# Reading a Nanobody Interface with Ribosomal Protein L7

A proline, its ring offering a small nonpolar shelf, sits in a loop flanked by two helices. This is the site a nanobody addresses on our target, 50S ribosomal protein L7 from Clostridiaceae.

Target sequence: MSRFLSFLGITRKSGNAVLGYNKNEETLRTGRLHLLIVSKDAAQNTKEKFVKLAGEAGVPLIEDFTPYELGQALGMDEIAVVGIKDAKMAAKLLSIAGQGQENNK

Starting nanobody: DVQLVESGGGLVQPGGSLRLSCVASGFFVMFFQMGWVRQAPGKGLEWVSEINQTGTTSYADSVKGRFAISRDNAKNTLYLQMNRLKPEDTAVYYCARGEIRRLRGFYAGQGTQVTVSS

Here is the predicted structure of the unmutated complex.
């Protein structure tokens, strides 16, 4: 399991993960998310909606992982949309994701 | 320690081209909605262009077909290619992160001057 997905599991265990389409849509509209993760294999209209909502809220977005990969990290079967409520945990996940991009060049 | 540093402005004749650059530090541009706004002398801010977190671009009607926004994630840099420049494009151009189209909730650099004149 990647370092990103391992840390994502910690966000769920500490109560800092927002799970699923409806809860994340609601939470984005209240301005209480610090990161949004949308599966690369989510339905196109789901991806388009959350990219727009995150952009309007100024929330960074990572589009990656299959719904299965996200689900396994979070102790679930599958999940397409995950939000992070804690600013420090979101910053850690973003650092991991950005370092992975740098290391793969 | 978020920083946006714009460059590439200058004086150019009508019909000319310029390429603006914006180097970001303290965050990765690839994860944020980024864009350009401008302010003409004596006027308010005007949204110019944006690129979303998946690379989809959009433009103000006044610049469509003439301007192209892009980014280089490896260099953490945002670009604005400006072609067929007109006197009404004269403005200070700001690179921005956040809610850019609605001109709210965004962070911007110091800007770079573009002057289009005969």
């Amino acid at each position: 399991m990647s370092r990103f997905l391992s840390f994502l599991g910690i966000t769920r265990k500490s109560g800092n993960a927002v799970l699923g389409y409806n809860k994340n849509e609601e939470t984005l509209r209240t301005g209480r998310l610090h990161l949004l993760i949308v599966s690369k294999d989510a339905a196109q209209n789901t991806k388009e909606k959350f990219v727009k909502l995150a952009g309007e809220a100024g929330v960074p977005l990572i589009e990656d992982f299959t719904p299965y990969e996200l689900g396994q990290a979070l102790g679930m079967d599958e999940i397409a949309v995950v939000g992070i409520k804690d600013a420090k945990m979101a910053a850690k996940l973003l650092s991991i994701a950005g370092q992975g991009q740098e290391n793969n060049k | 320690d978020v920083q946006l540093v714009e460059s590439g402005g200058g004086l150019v004749q009508p019909g000319g081209s310029l390429r603006l650059s914006c180097v970001a530090s303290g965050f990765f541009v690839m994860f944020f909605q980024m864009g350009w706004v401008r302010q003409a002398p004596g006027k308010g801010l005007e949204w110019v262009s944006e690129i979303n977190q998946t690379g989809t671009t959009s433009y103000a009607d006044s610049v469509k077909g003439r301007f192209a926004i892009s980014r280089d994630n490896a260099k953490n840099t945002l670009y604005l290619q400006m072609n067929r420049l007109k006197p009404e494009d004269t403005a200070v151009y700001y690179c921005a992160r956040g809610e850019i189209r609605r001109l709210r909730g965004f962070y911007a650099g110091q800007g770079t001057q573009v002057t289009v004149s005969s």

Every structure and binding effect here is computed, and nothing has been measured. Numbering runs sequentially along each chain, without an antibody scheme. Each variant is compared with its parent, the best design so far.

## Phe32→Trp/Thr54→His

The binder's Phe32 rests on that proline, target Pro60, while its Thr54 touches target Glu63. What happens when they grow into tryptophan and histidine?

Prediction: The variant greatly underperforms in silico, and the parent stays. No reliable pose emerges, so contacts cannot tell us which substitution is responsible.

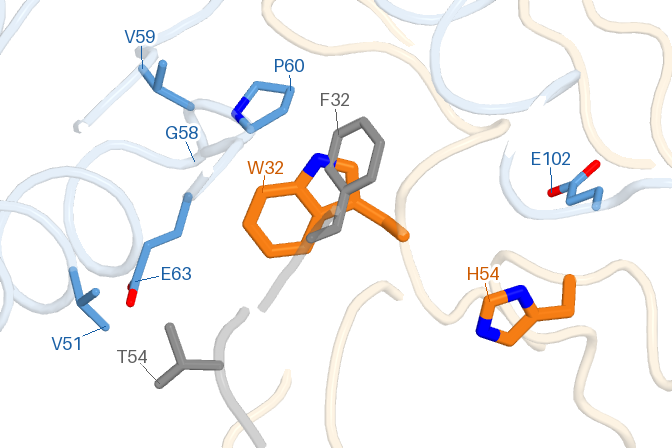
Phe32→Trp/Thr54→His near target Pro60 and Glu63, with old side chains gray, new ones orange and target residues blue. Dashes in these pictures mark polar contacts in a single prediction; the discussion ignores those that don't recur across predictions.

## Phe31→Ile/Phe32→Arg

Binder Phe31 makes a backbone-to-backbone hydrogen bond with target Leu61 and nestles against Ile62, Leu94, Ala97 and Gly98. Can isoleucine replace it while arginine replaces the ring on target Pro60?

Prediction: The pair is predicted to weaken binding sharply and is dropped. The binder cannot be placed with confidence, perhaps because two neighboring rings are lost at once.

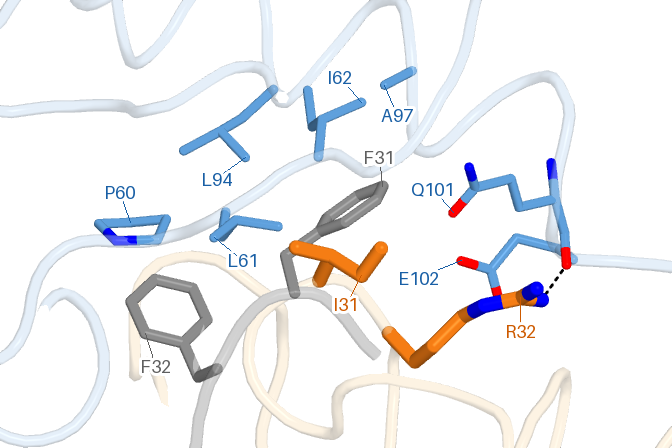
Phe31→Ile/Phe32→Arg beside target Pro60, Leu61, Ile62 and Leu94.

## Phe32→Tyr/Gln33→Arg

Binder Phe32 and Gln33 lie against target Pro60 and Gly55, respectively. How do an added hydroxyl and a positive charge fare?

Prediction: Predicted binding is greatly reduced, and the parent stands. With no dependable pose, the cause remains open.

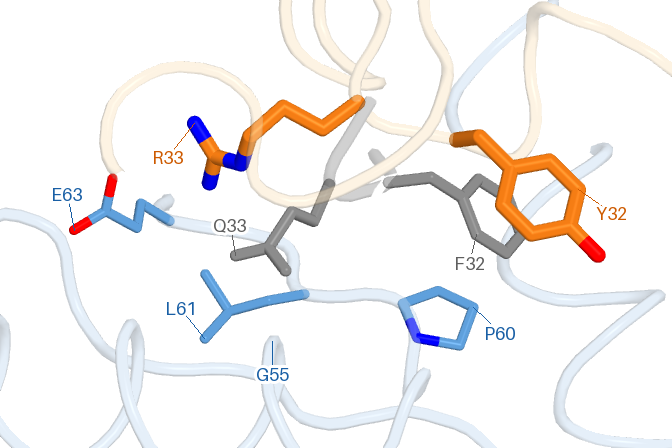
Phe32→Tyr/Gln33→Arg with target Gly55 and Pro60.

## Met30→Arg/Phe32→Tyr

Suppose the same tyrosine, replacing the ring on target Pro60, comes with arginine in place of binder Met30, which touches target Gln101. What would you expect?

Prediction: This variant is predicted to bind more tightly and becomes the parent. Arg30 forms a salt bridge with target Asp64 and a hydrogen bond to the backbone of Ala97, while Tyr32 stays on the proline. Arginine's long reach and multiple donors plausibly explain the gain, although neither substitution is tested alone. Since tyrosine is tolerated here, suspicion for the previous result shifts toward binder Arg33.

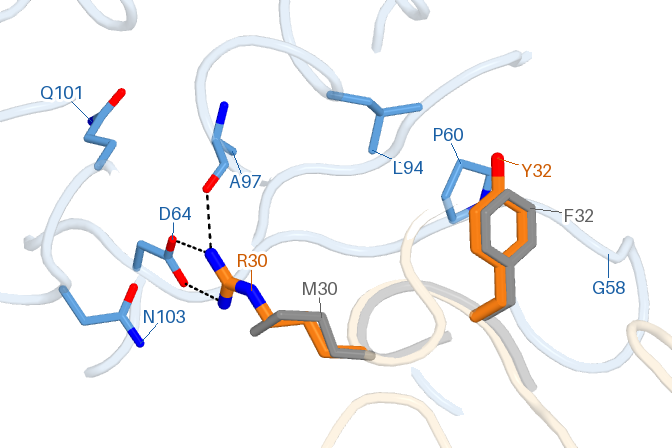
Met30→Arg/Phe32→Tyr among target Pro60, Asp64, Ala97 and Gln101.

## Arg30→Asp

Binder Arg30 now links target Asp64 and Ala97. What if its charge is reversed?

Prediction: Aspartate is far inferior by the score, so arginine stays. No trustworthy pose results. A short acid probably cannot replace either interaction and may repel target Asp64.

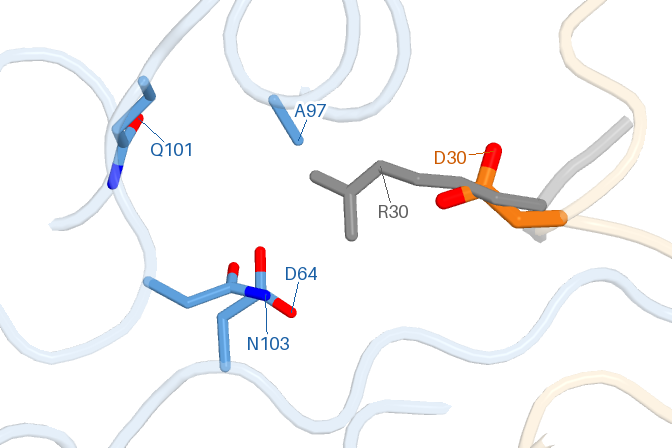
Arg30→Asp laid onto the parent's pose, near target Asp64 and Ala97.

## Phe31→Leu

Binder Phe31 touches both the target loop, at Leu61 and Ile62, and the helix bearing Leu94, Ala97 and Gly98. Does leucine, also hydrophobic, serve as well?

Prediction: The variant is predicted to bind much more weakly and is set aside. Its placement is uncertain. Leucine has the same backbone groups, so the likely loss is the broad ring that spans loop and helix.

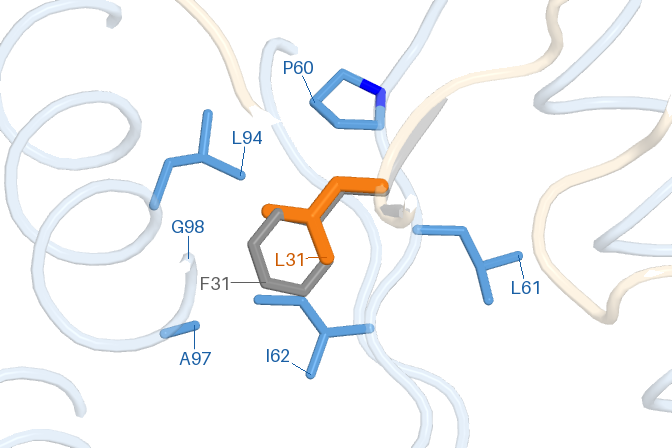
Phe31→Leu amid target Leu61, Ile62, Leu94, Ala97 and Gly98.

## Phe28→Leu

Binder Phe28 lies over target Gly98. How does leucine do at this position?

Prediction: It underperforms in silico, and phenylalanine remains. Leu28 still contacts target Gly98. Glycine leaves the helix backbone exposed, and a flat ring may cover that surface better than a branched chain.

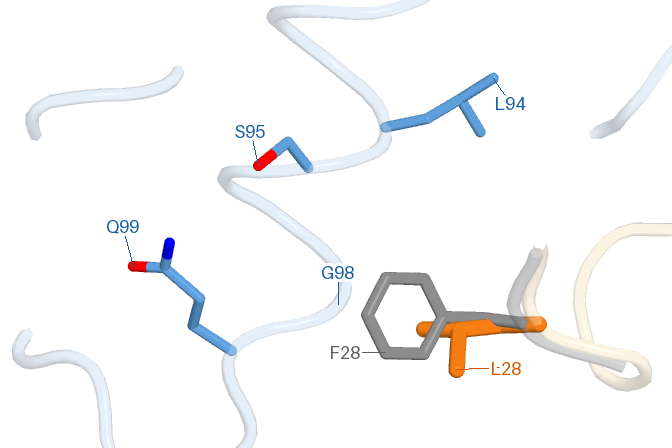
Phe28→Leu facing target Leu94, Ser95, Gly98 and Gln99.

## Phe28→Thr/Gln33→Tyr

Now binder Phe28, on target Gly98, becomes threonine, while binder Gln33, on target Gly55, becomes tyrosine. What comes of removing one ring and adding another?

Prediction: Predicted binding is severely reduced, and neither substitution is kept. Thr28 only grazes target Gly98, while Tyr33 meets target Val51 and Gly55. Binder Thr54 gains contact with target Glu63, but binder Gln53 loses its hydrogen bond to the backbone of target Val59. The losses apparently outweigh the added packing.

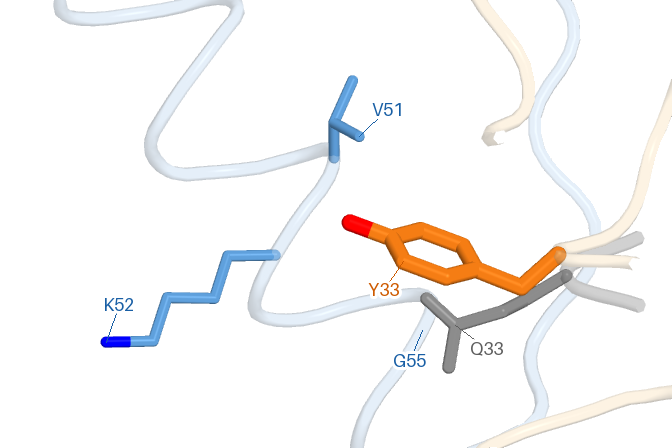
Gln33→Tyr beside target Val51, Lys52 and Gly55.

## Phe28→Val/Phe31→Leu

Binder Phe28 and Phe31 both touch target Gly98, with Phe31 also reaching the target loop. Can valine and leucine work as a pair?

Prediction: Together they are far inferior by the score, leaving the parent in place. No convincing pose is found, as with Phe31→Leu alone, which may suffice to explain the result.

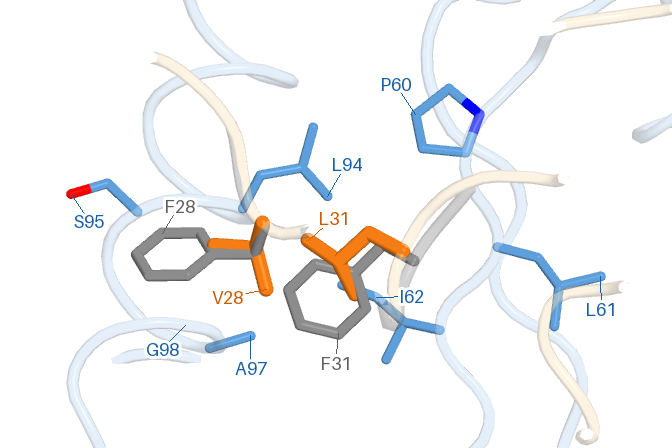
Phe28→Val/Phe31→Leu laid onto the parent's pose, near target Ile62, Leu94 and Gly98.

## Glu99→Tyr

Binder Glu99 sits against another acid, target Glu56. Does a neutral aromatic side chain make a difference?

Prediction: Predicted binding is essentially unchanged, and the parent is retained. Tyr99 touches the same target residue, suggesting that this contact depends little on charge.

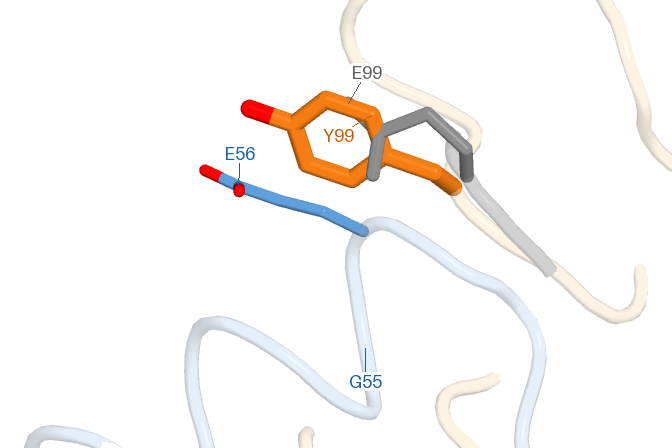
Glu99→Tyr next to target Gly55 and Glu56.

## Phe28→His/Arg30→Lys

Binder Phe28 covers target Gly98, and binder Arg30 bonds with target Asp64 and Ala97. What if histidine supplies the ring and lysine the charge?

Prediction: The combination is predicted to weaken binding and is not adopted. His28 stays on target Gly98, but Lys30 makes neither of arginine's bonds and merely brushes target Gln101. Positive charge alone seems insufficient, though the smaller ring may share the blame.

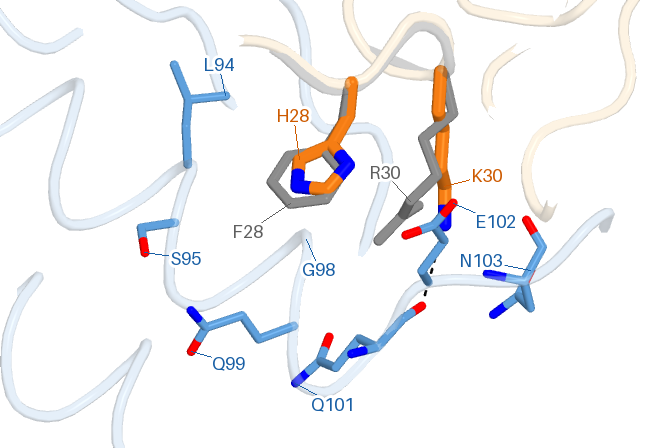
Phe28→His/Arg30→Lys near target Gly98 and Gln101.

## Arg30→Thr

Consider threonine, small, polar and neutral, where binder Arg30 engages target Asp64 and Ala97. Which way does it go?

Prediction: The variant underperforms by a wide margin in silico, so arginine remains. The pose is unresolved, but threonine is presumably too short to reach both partners.

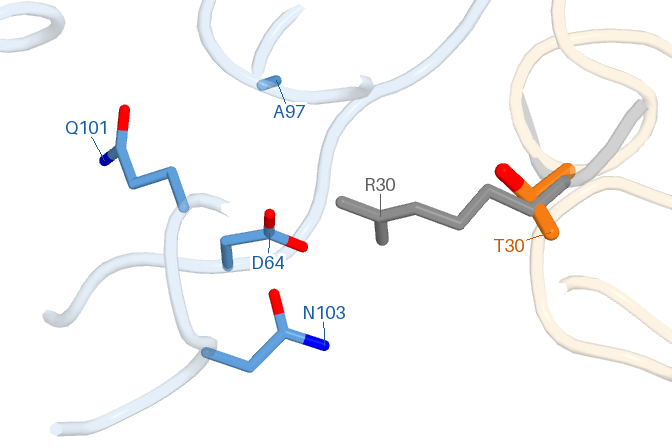
Arg30→Thr laid onto the parent's pose, beside target Asp64 and Ala97.

## Phe28→Asn

Asparagine carries a small, flat amide. How does it compare with binder Phe28 on target Gly98?

Prediction: It is predicted to bind far more weakly, and the parent holds. Asn28 scarcely reaches target Leu94 and Gly98, the binder shifts, and its Arg30 loses the hydrogen bond to target Ala97. The ring may therefore help position its neighbors.

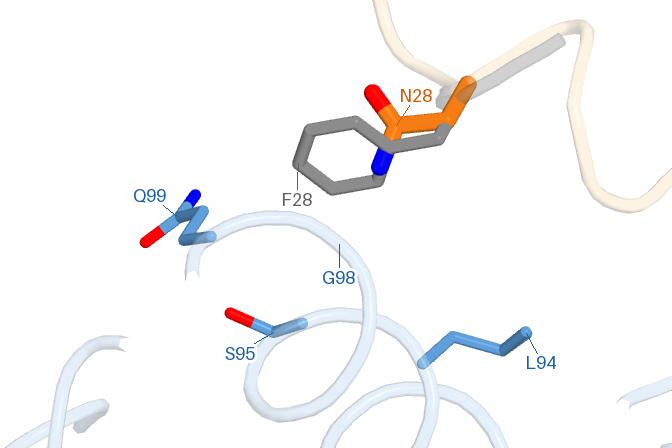
Phe28→Asn opposite target Leu94 and Gly98.

## Thr54→His

In the current parent, binder Thr54 leans on target Val51. What does histidine do here as a single substitution?

Prediction: This variant outperforms the parent in silico and replaces it. His54 contacts target Lys47, Val51 and Glu63 and hydrogen-bonds to Glu63, while binder Gln53 gains contact with target Val51. The imidazole ring seems suited to this mixed patch, offering both a packing surface and a polar nitrogen.

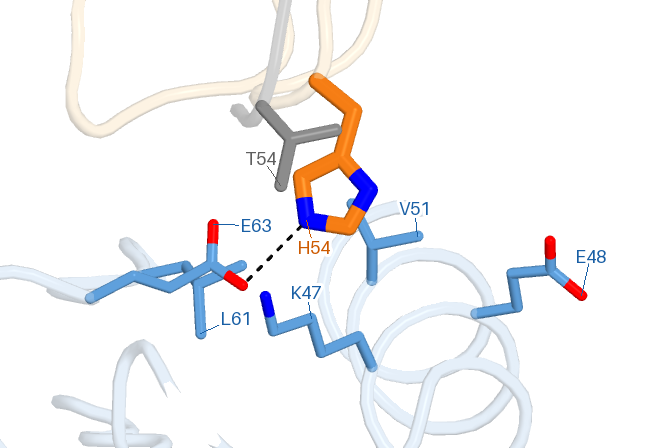
Thr54→His among target Lys47, Val51 and Glu63.

## Phe28→Tyr/Tyr32→Trp

Binder Phe28 rests on target Gly98, and binder Tyr32 on target Pro60. What follows from enlarging both?

Prediction: Predicted binding is improved, and both substitutions carry forward. Tyr28 and Trp32 keep the same partners, so the contacts do not explain the gain, though broader coverage is plausible. Notice that the binder now holds Trp32 and His54, the pair that fared poorly in the starting design. Context evidently matters, perhaps through anchoring by Arg30.

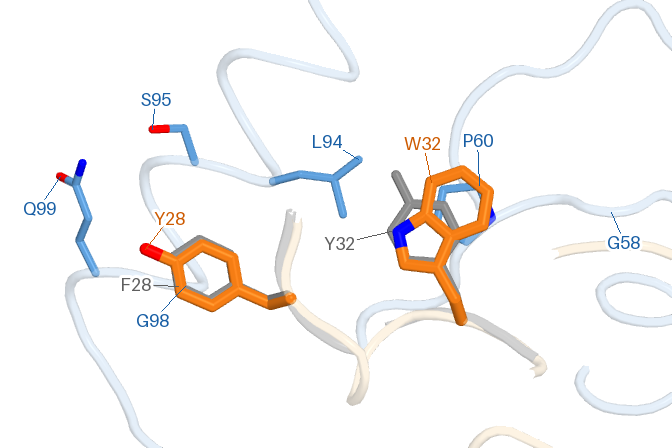
Phe28→Tyr/Tyr32→Trp with target Pro60 and Gly98.

## Arg30→Ala/Gln53→Thr

Binder Arg30 bonds with target Asp64 and Ala97. Binder Gln53 touches target Val51 and Leu61 and hydrogen-bonds to the Val59 backbone. What follows from shortening both?

Prediction: The variant is far inferior by the score and is discarded. It has no reliable pose. Both replacements probably fall short of their polar partners, but their effects cannot be separated.

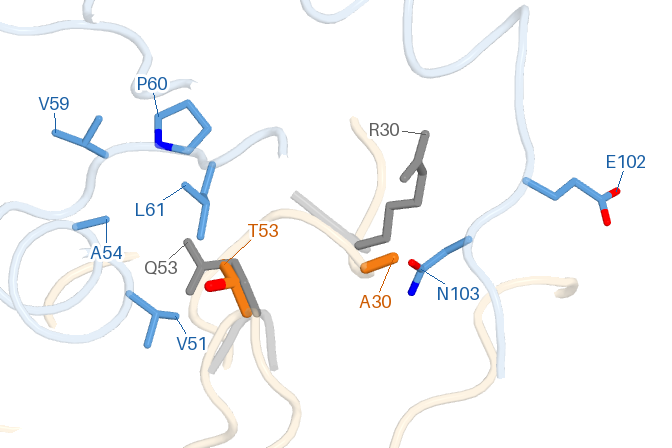
Arg30→Ala/Gln53→Thr laid onto the parent's pose, near target Val51, Val59 and Leu61.

## What does this target want?

The best design carries Phe28→Tyr/Met30→Arg/Phe32→Trp/Thr54→His. Its interface is modelled with confidence, and it is predicted to bind far more tightly than the start.

Final nanobody: DVQLVESGGGLVQPGGSLRLSCVASGFYVRFWQMGWVRQAPGKGLEWVSEINQHGTTSYADSVKGRFAISRDNAKNTLYLQMNRLKPEDTAVYYCARGEIRRLRGFYAGQGTQVTVSS

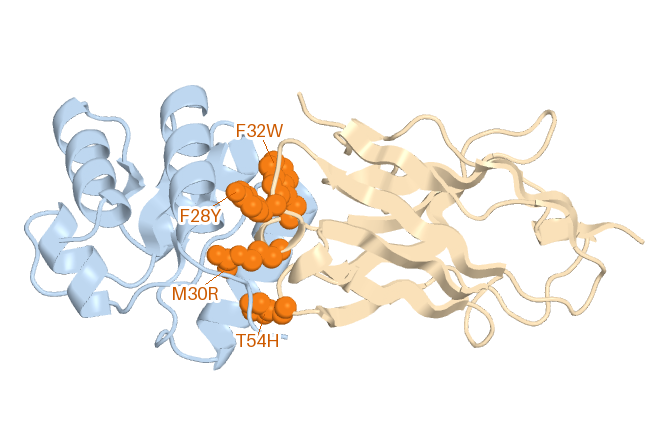
The whole final complex, with the target pale blue, the binder pale orange and side chains that differ from the start as orange spheres.

The predictions favor broad aromatic side chains on the binder: tyrosine or phenylalanine at 28 over target Gly98, phenylalanine at 31 between loop and helix, and a ring at 32, tryptophan in the best design, on target Pro60.

Around this core, they favor arginine at binder position 30 for target Asp64 and Ala97, and histidine at 54 for target Glu63. In the final model, binder Gln33 and Gln53 hydrogen-bond to the target backbone at Gly55 and Val59, though neither is varied alone. Binder position 99 accepts glutamate or tyrosine.

The predictions argue against small or aliphatic residues at 28, aliphatic ones at 31, and short or acidic ones at 30. Arginine at 32, and arginine or tyrosine at 33, also look unfavorable, but only on the evidence of paired substitutions.